Mutating a minibinder against a universal stress protein

The target is a universal stress protein family member from Desulfovibrio vulgaris.

Target sequence: MWRMRMRCYDRILYGATGPGTDRHRALFAIDFARRLGAPLTILCDDALRRDMEQACEADARRAEAPAWRGKGHDTGCGAGHDVIVTDGADTLSRLSAQRPGQHDLTIVDHHANLFANPIQTKTFMNFVHGAQGDVLVLKQGTNSLRNIVAAIGCDDVIDSPSDRSLNEAILEAAYGIATRHSATLHVVHAWDVFARMKITSKSGVARKEANTHAAHEYSRHGGHLHNALARLSAIMERDGDAPVTVRSHLPRGVVPASIMGTAEGCSADLTIVGMHDHGVLQRLLFKSTAEHILRGSGHSTLVVRRKTARP

Starting binder, the first template: NIEEEVFEYIKEQLEFFREFLEDYLENPDDPEARRLYKDAKAYFLFHLREASEALKEYEIERRMRR

Modelled complex:
């Protein structure tokens, strides 16, 4: 019995943005889309047109080489690449103006200006929140994907049987990408012992309360990791290409720092992290985990959105 | 008032951290006290940074809305 087809991205948009855009990141984005079997649209200003067209030509020549064609890495959707030149310098605004439902992944280049001050940070985070699908922030120097971190949170409450949890969306993207790149997939659930703690005692007993709480939280978060691994196994059975090497991690500490520390420890090339819809992300004094990873990570970051399945 | 909320938040986080600092200072050879102190210190420093960033963003947004 043949397994169900793994769900990949249907159409990918690459926005060549900012002064840091270069041919190497374009080649990575093009190769990424090809490995996933997804058509790619490249949106750039006129000054970058030749570079983008040269990158597409270089990829086409590599894809036709006998050694590459014989490996079976690409299931192939037959899609070509489109290069669309914008008439303005503000490529990020043009990416935001794309019609709903046209693309389920947007790739943007990282550059220092994205987080140079609070205004630019807010502008970029508003773009990420408003994106119609997932967002890959592609860092200079990303050449291959050998180690991928999937950062999962606590189990979501699902409002409808047809809905997909954020953790499930993260794991589906992580497996789809990892299997196409023969990468090791690291499933990471970071937890902080103090996040749900109250000190109710007078002086002198805080340690006992913290130790009891830590033991309970360790068990609870271990459950979340176990559920994520079970879900990943179900996805692999359902979608059933070659198996991937899976490692699991349950680091204790400040959550974003623990995710980034684990990613460094396993030499990750990509960290996959979730982002809730705007209505659930409004916290008075806290940035989301995704924002922390985007600002502080030394490598590329994929931000995954919760997806509603139709009956 | 955002500034009052940030002040009360920082005060609460500092009082929380102080409990574990004091436990560590009274029990410096206890591995559990040391571990909890390190955890509480990292937690405090993270939230102090968050509060500082929130105040900076508030000040910039206030000036831009003229």
């Amino acid at each position: 019995m043949w397994r169900m087809r793994m769900r990949c991205y249907d159409r990918i948009l690459y926005g060549a943005t900012g002064p840091g855009t270069d041919r190497h990141r374009a080649l990575f984005a093009i190769d990424f889309a090809r490995r996933l079997g997804a058509p790619l649209t490249i949106l750039c200003d006129d000054a970058l047109r030749r570079d983008m067209e040269q990158a597409c030509e270089a990829d086409a020549r590599r894809a036709e080489a006998p050694a590459w064609r014989g490996k079976g890495h690409d299931t192939g959707c037959g899609a070509g690449h489109d290069v669309i030149v914008t008439d303005g310098a503000d490529t990020l605004s043009r990416l935001s103006a794309q019609r709903p439902g046209q693309h389920d992944l947007t790739i943007v280049d990282h550059h220092a200006n994205l987080f140079a001050n609070p205004i630019q940070t807010k502008t970029f985070m508003n773009f990420v929140h408003g994106a119609q699908g997932d967002v890959l922030v592609l860092k200079q120097g990303t050449n291959s994907l050998r180690n991928i971190v999937a950062a999962i949170g606590c189990d979501d409450v699902i409002d409808s049987p047809s809905d997909r949890s954020l953790n499930e969306a993260i794991l589906e993207a992580a497996y789809g990408i990892a299997t196409r790149h023969s990468a090791t997939l690291h499933v990471v659930h970071a937890w902080d012992v103090f996040a749900r703690m109250k000190i109710t005692s007078k002086s002198g007993v805080a340690r006992k309360e913290a130790n009891t709480h830590a033991a309970h939280e360790y068990s609870r978060h271990g459950g979340h990791l176990h559920n994520a691994l079970a879900r990943l196994s179900a996805i692999m059975e359902r979608d059933g290409d070659a198996p991937v090497t899976v490692r699991s991690h349950l680091p204790r500490g400040v959550v974003p720092a623990s995710i980034m520390g684990t990613a460094e420890g396993c030499s990750a090339d990509l960290t996959i992290v979730g982002m809730h819809d705007h209505g659930v992300l409004q916290r008075l004094l806290f940035k989301s985990t995704a924002e922390h990873i985007l600002r502080g990570s030394g490598h590329s970051t994929l931000v995954v959105r919760r997806k509603t399945a139709r009956p | 008032n955002i500034e009052e909320e940030v002040f009360e938040y920082i005060k609460e986080q500092l009082e929380f951290f102080r409990e574990f600092l004091e436990d560590y200072l009274e029990n410096p050879d206890d591995p559990e006290a040391r571990r909890l102190y390190k955890d509480a210190k990292a937690y405090f420093l993270f939230h102090l940074r968050e509060a500082s960033e929130a105040l900076k963003e508030y000040e910039i947004e206030r000036r831009m809305r003229r």

All structures and binding effects described here are computed predictions, not measurements.

1. What does D39T+E57L do? In the binder's second helix, D39 lies against target V193 and F194 and forms a salt bridge with R252, while E57 only grazes target P118 and K287. Result: The pair is predicted to be very harmful. The mutant cannot be placed reliably on the target, perhaps because threonine has no charge to pair with R252, though E57L may contribute.

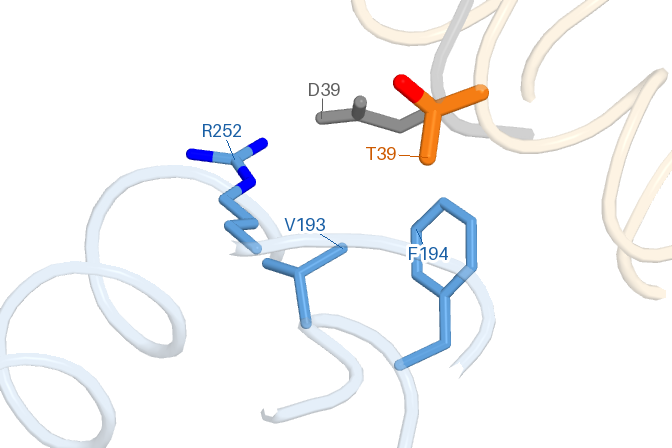
D39T is shown with the old side chain in gray, the new one in orange, and target V193, F194 and R252 in blue. In every panel, a dashed line is a polar contact in that particular model; the description keeps to bonds found in a majority of the models.

2. How does A42L+E61K fare? Also in the second helix, A42 brushes target V254, and E61 makes a salt bridge with target K122. Result: The modelled interface deteriorates. L42 still hardly reaches V254, while K61 puts a positive charge beside K122, probably turning attraction into repulsion.

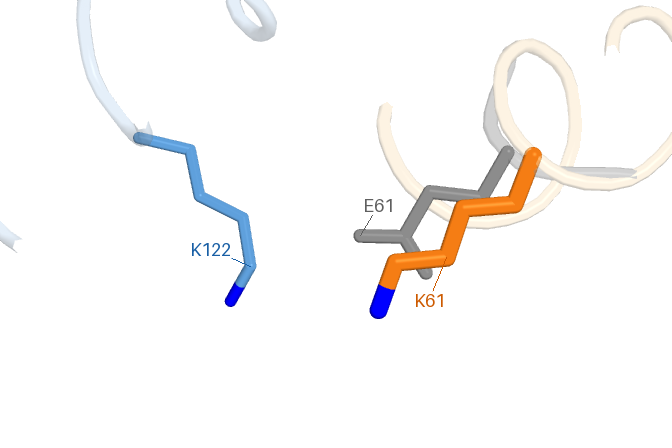
E61K is shown beside target K122.

3. What about D23K+D30Q? D23, in the first helix, and D30, in the loop between the helices, both form salt bridges with target R207. Result: The change is predicted to be harmful. Both new side chains merely skim R207, which suggests a cost to removing this arginine's acidic partners.

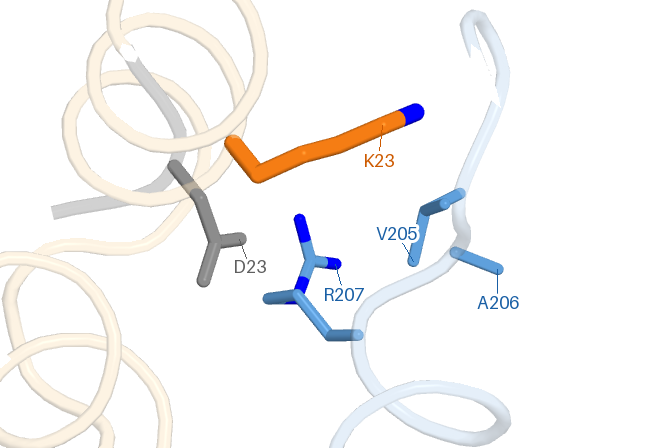
D23K appears with target V205, A206 and R207.

4. What follows from F46V+E57D? Midway along the second helix, F46 rests against target V254, P256 and H292, while E57 lightly touches target P118 and K287. Result: The modelled interface deteriorates sharply. No dependable binding arrangement emerges. Valine may be too short to replace the ring, although its effect is not separated from that of E57D.

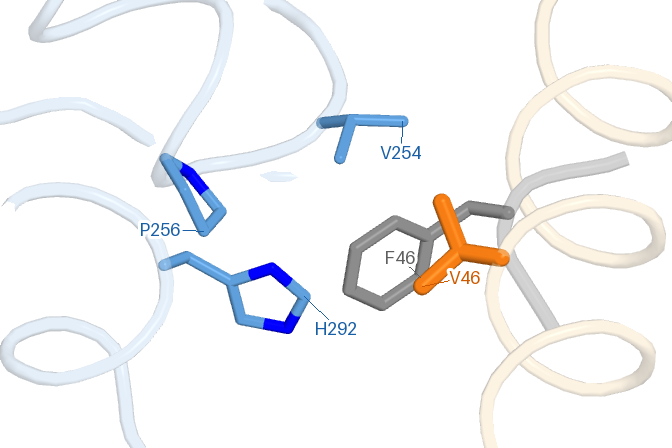
F46V appears with target V254, P256 and H292.

5. What happens with D39F+F46M? D39 pairs with target R252, and F46 covers target V254, P256 and H292. Result: These mutations are predicted to be very harmful. The binder's placement becomes uncertain, and the lost charge at 39, the lost ring at 46 or both could be responsible.

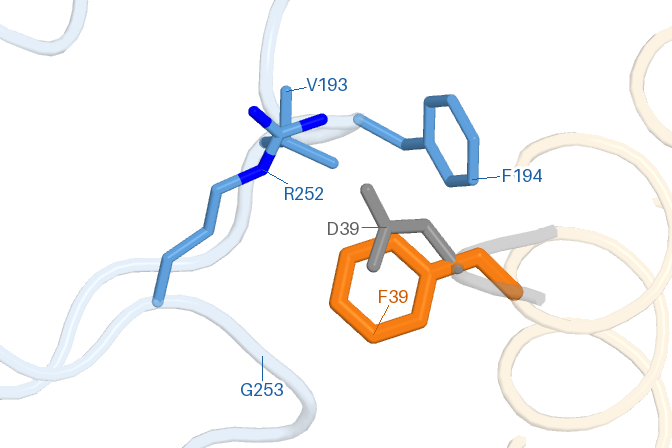
D39F is drawn with target V193, F194, R252 and G253.

6. How does the template respond to D23N+E53P? D23 forms a salt bridge with target R207, as does E53, in the second helix, with target R295. Result: The modelled interface deteriorates greatly. N23 still lies against R207 without the charge pairing, and P53 has no lasting target contact. Binder E26 replaces D30 as a partner for R207. Besides removing a salt bridge, proline probably disturbs the helix.

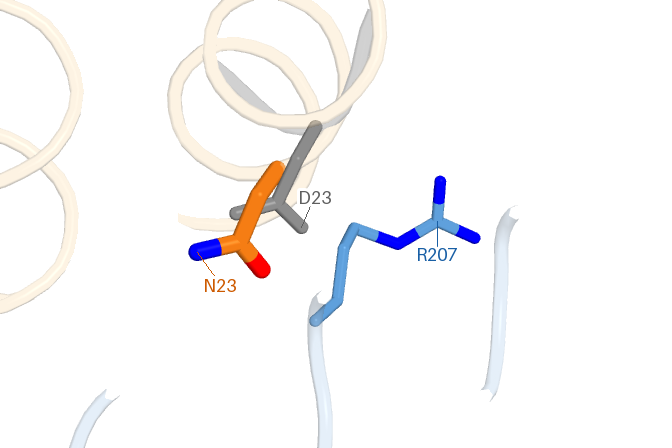
D23N is shown beside target R207.

7. What does D30N+D39P do? These aspartates pair with target R207 and R252, respectively. Result: The combination is predicted to be harmful. N30 scarcely meets R207, and P39 keeps contact with target F194 but not V193 or R252. The missing salt bridges are a plausible cause, though the contacts do not explain why the other position 39 mutants so far suffer more.

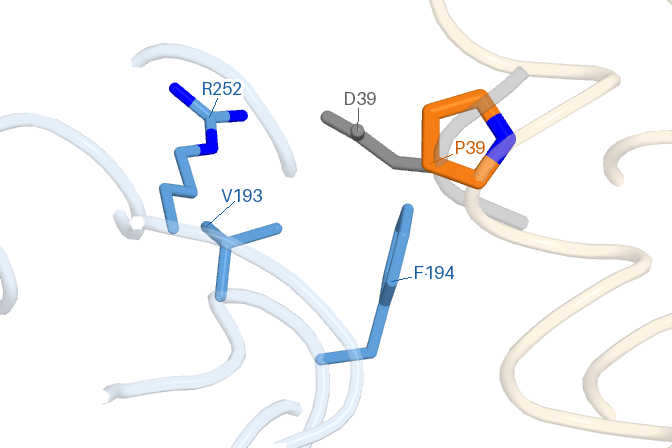
D39P appears with target V193, F194 and R252.

8. What about E19R+D23H? In the first helix, E19 grazes target S203 and A206, and D23 pairs with target R207. Result: The modelled interface deteriorates severely. The binder shifts, bringing both new residues against target F194 and R19 against I199 as well. Binder D30 loses its bridge to R207, and F20 leaves target A210. A less acidic helix may no longer settle beside R207.

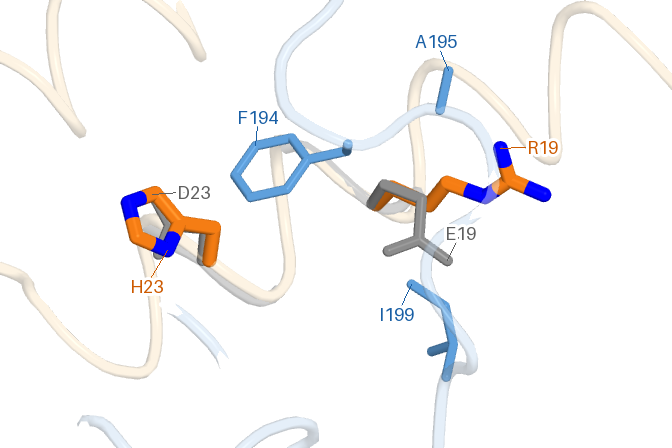
E19R+D23H is shown near target F194, A195 and I199, with the old binder overlaid on the new pose.

9. How does E50L+E53R fare? In the second helix, E50 forms a salt bridge with target K287 and hydrogen bonds with its backbone and with H292. E53 pairs with target R295. Result: The change is predicted to be harmful. L50 touches K287 and H292 without those polar bonds, and R53 brings a like charge near R295. Both positions probably suit acids better.

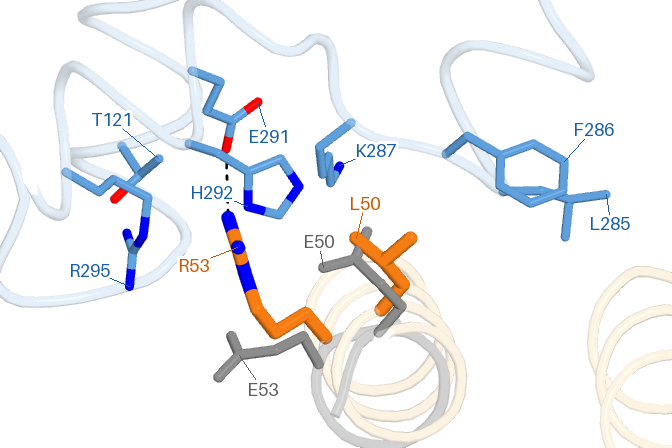
E50L+E53R is drawn with target residues including F286, K287, H292 and R295.

10. What follows from E19V+D30W? E19 brushes target S203 and A206, while D30 pairs with target R207. Result: The pair is predicted to be harmless but brings no clear gain, so the starting binder remains the template. V19 keeps the same faint contacts. W30 lies against R207, where a ring may make up for the lost salt bridge.

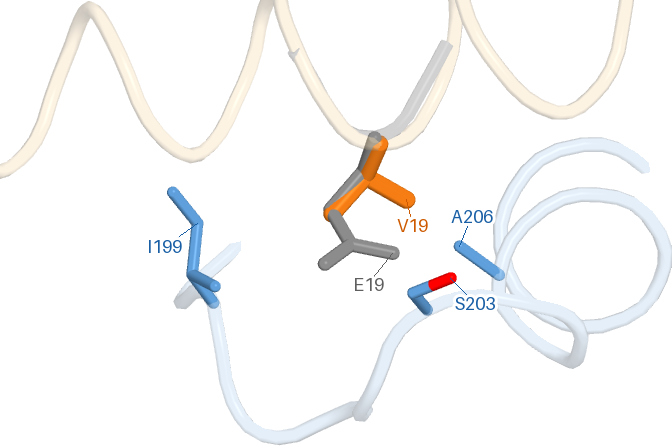
E19V appears with target I199, S203 and A206.

11. What happens with E22K+Y43M? E22, in the first helix, has no persistent target contact, and Y43, in the second, sits against target D192 and F194. Result: The modelled interface improves, and this mutant becomes the template. M43 contacts target D192 and V254, while K22 stays unengaged. Flexible methionine may fit better here, even though binder E50 loses its salt bridge to target K287, but a contribution from K22 cannot be excluded.

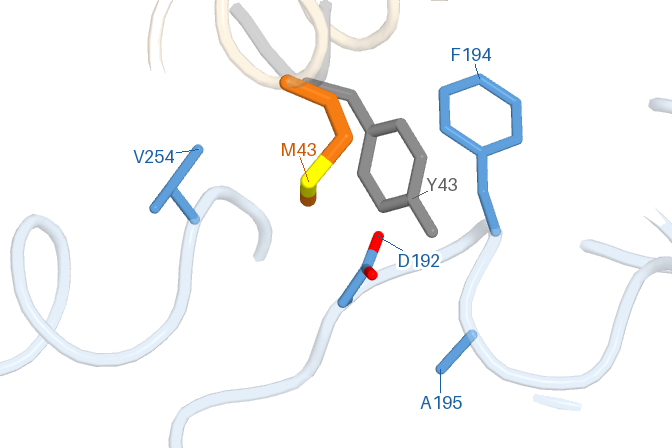
Y43M is drawn with target D192, F194, A195 and V254.

12. What does E19R+F46L do to this template? E19 now skims target G204, and F46 still covers target V254, P256 and H292. Result: The mutations are predicted to be very harmful. The binder finds no reliable position. Leucine may be a poor substitute for the flat ring, but E19R also appears in mutant 8 and could share the blame.

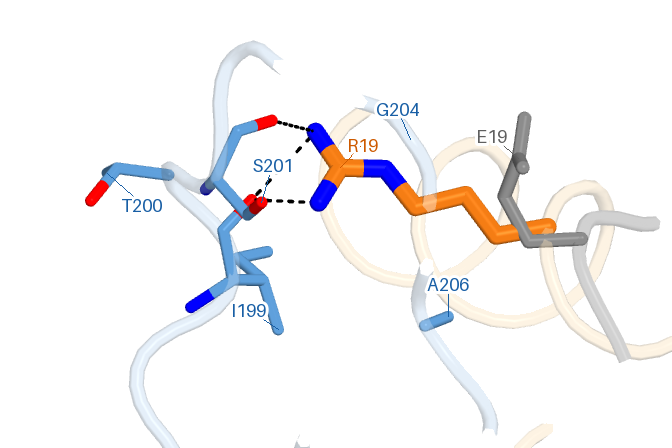
E19R appears with target I199, T200, S201, G204 and A206.

13. What about L36F+E53D? Early in the second helix, L36 contacts target F194 and A210, while E53 pairs with target R295. Result: The pair is predicted to be helpful and joins the template. F36 keeps leucine's contacts and also reaches target R207, N211 and A214, and D53 switches its salt bridge to target K287. Binder E32 gains a hydrogen bond to N211. Fuller packing, the new charge pairing or both may account for the gain.

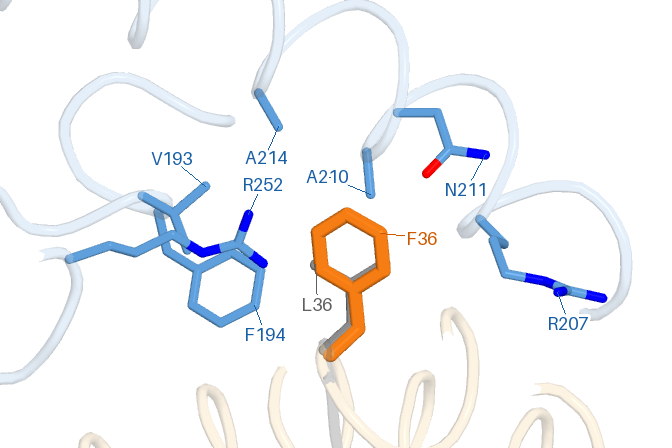
L36F is drawn with target residues including F194, R207, A210, N211 and A214.

14. How does Y9A+D39E fare? Y9, in the first helix, leans on target F286, and D39 touches target V193 and F194 while pairing with R252. Result: The modelled interface improves, and both mutations are kept. A9 makes no lasting contact, and E39 retains F194 and the R252 salt bridge but gives up V193. The longer acid may reach R252 more comfortably, but the contacts do not clearly explain the gain.

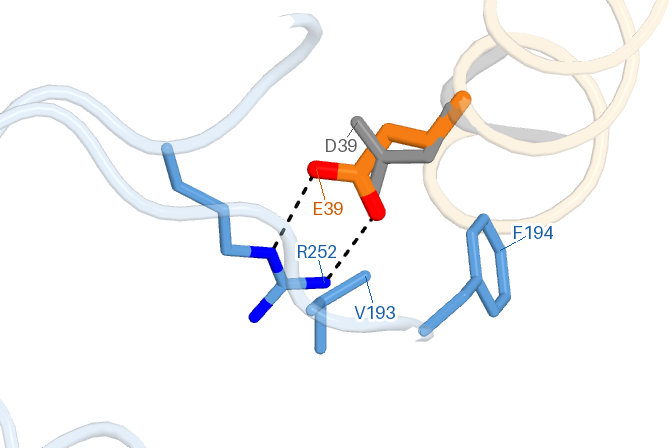
D39E appears with target V193, F194 and R252.

The best design overall carries Y9A+E22K+L36F+D39E+Y43M+E53D. Its interface is modelled with confidence and is predicted to be far better than the starting one.

Final sequence: NIEEEVFEAIKEQLEFFREFLKDYLENPDDPEARRFYKEAKAMFLFHLREASDALKEYEIERRMRR

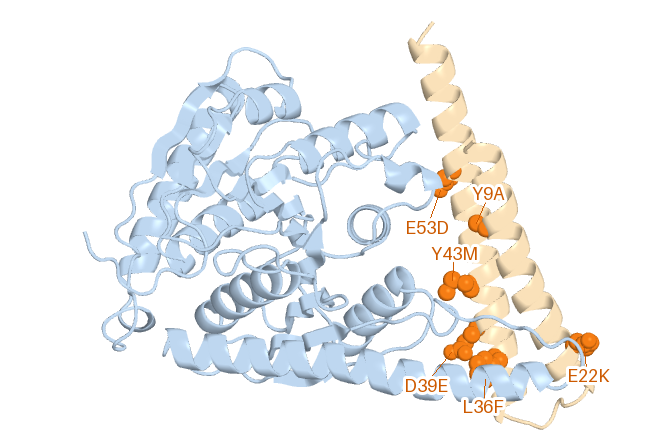
The whole final complex is shown with the target in pale blue, the binder in pale orange and the mutated side chains as orange spheres.

What does this target want from a binder? The predictions favor a hydrophobic center: binder F16 against target M197 and I199, F20 and F36 against target F194 and A210, M43 against target D192 and V254, and F46 over target V254, P256 and H292. Around it they favor acids facing the target's basic residues: binder D23 and D30 for R207, E39 for R252, E50 and D53 for K287, and E61 for K122. Position 30 also tolerates tryptophan, and the tyrosine at 9 appears dispensable.

The predictions argue against replacing F46, removing the acid at 23, 39 or 50, placing positive charges at 19, 23, 53 or 61, and putting proline in the second helix. Because every mutant combines two mutations, these preferences for individual positions remain inferences.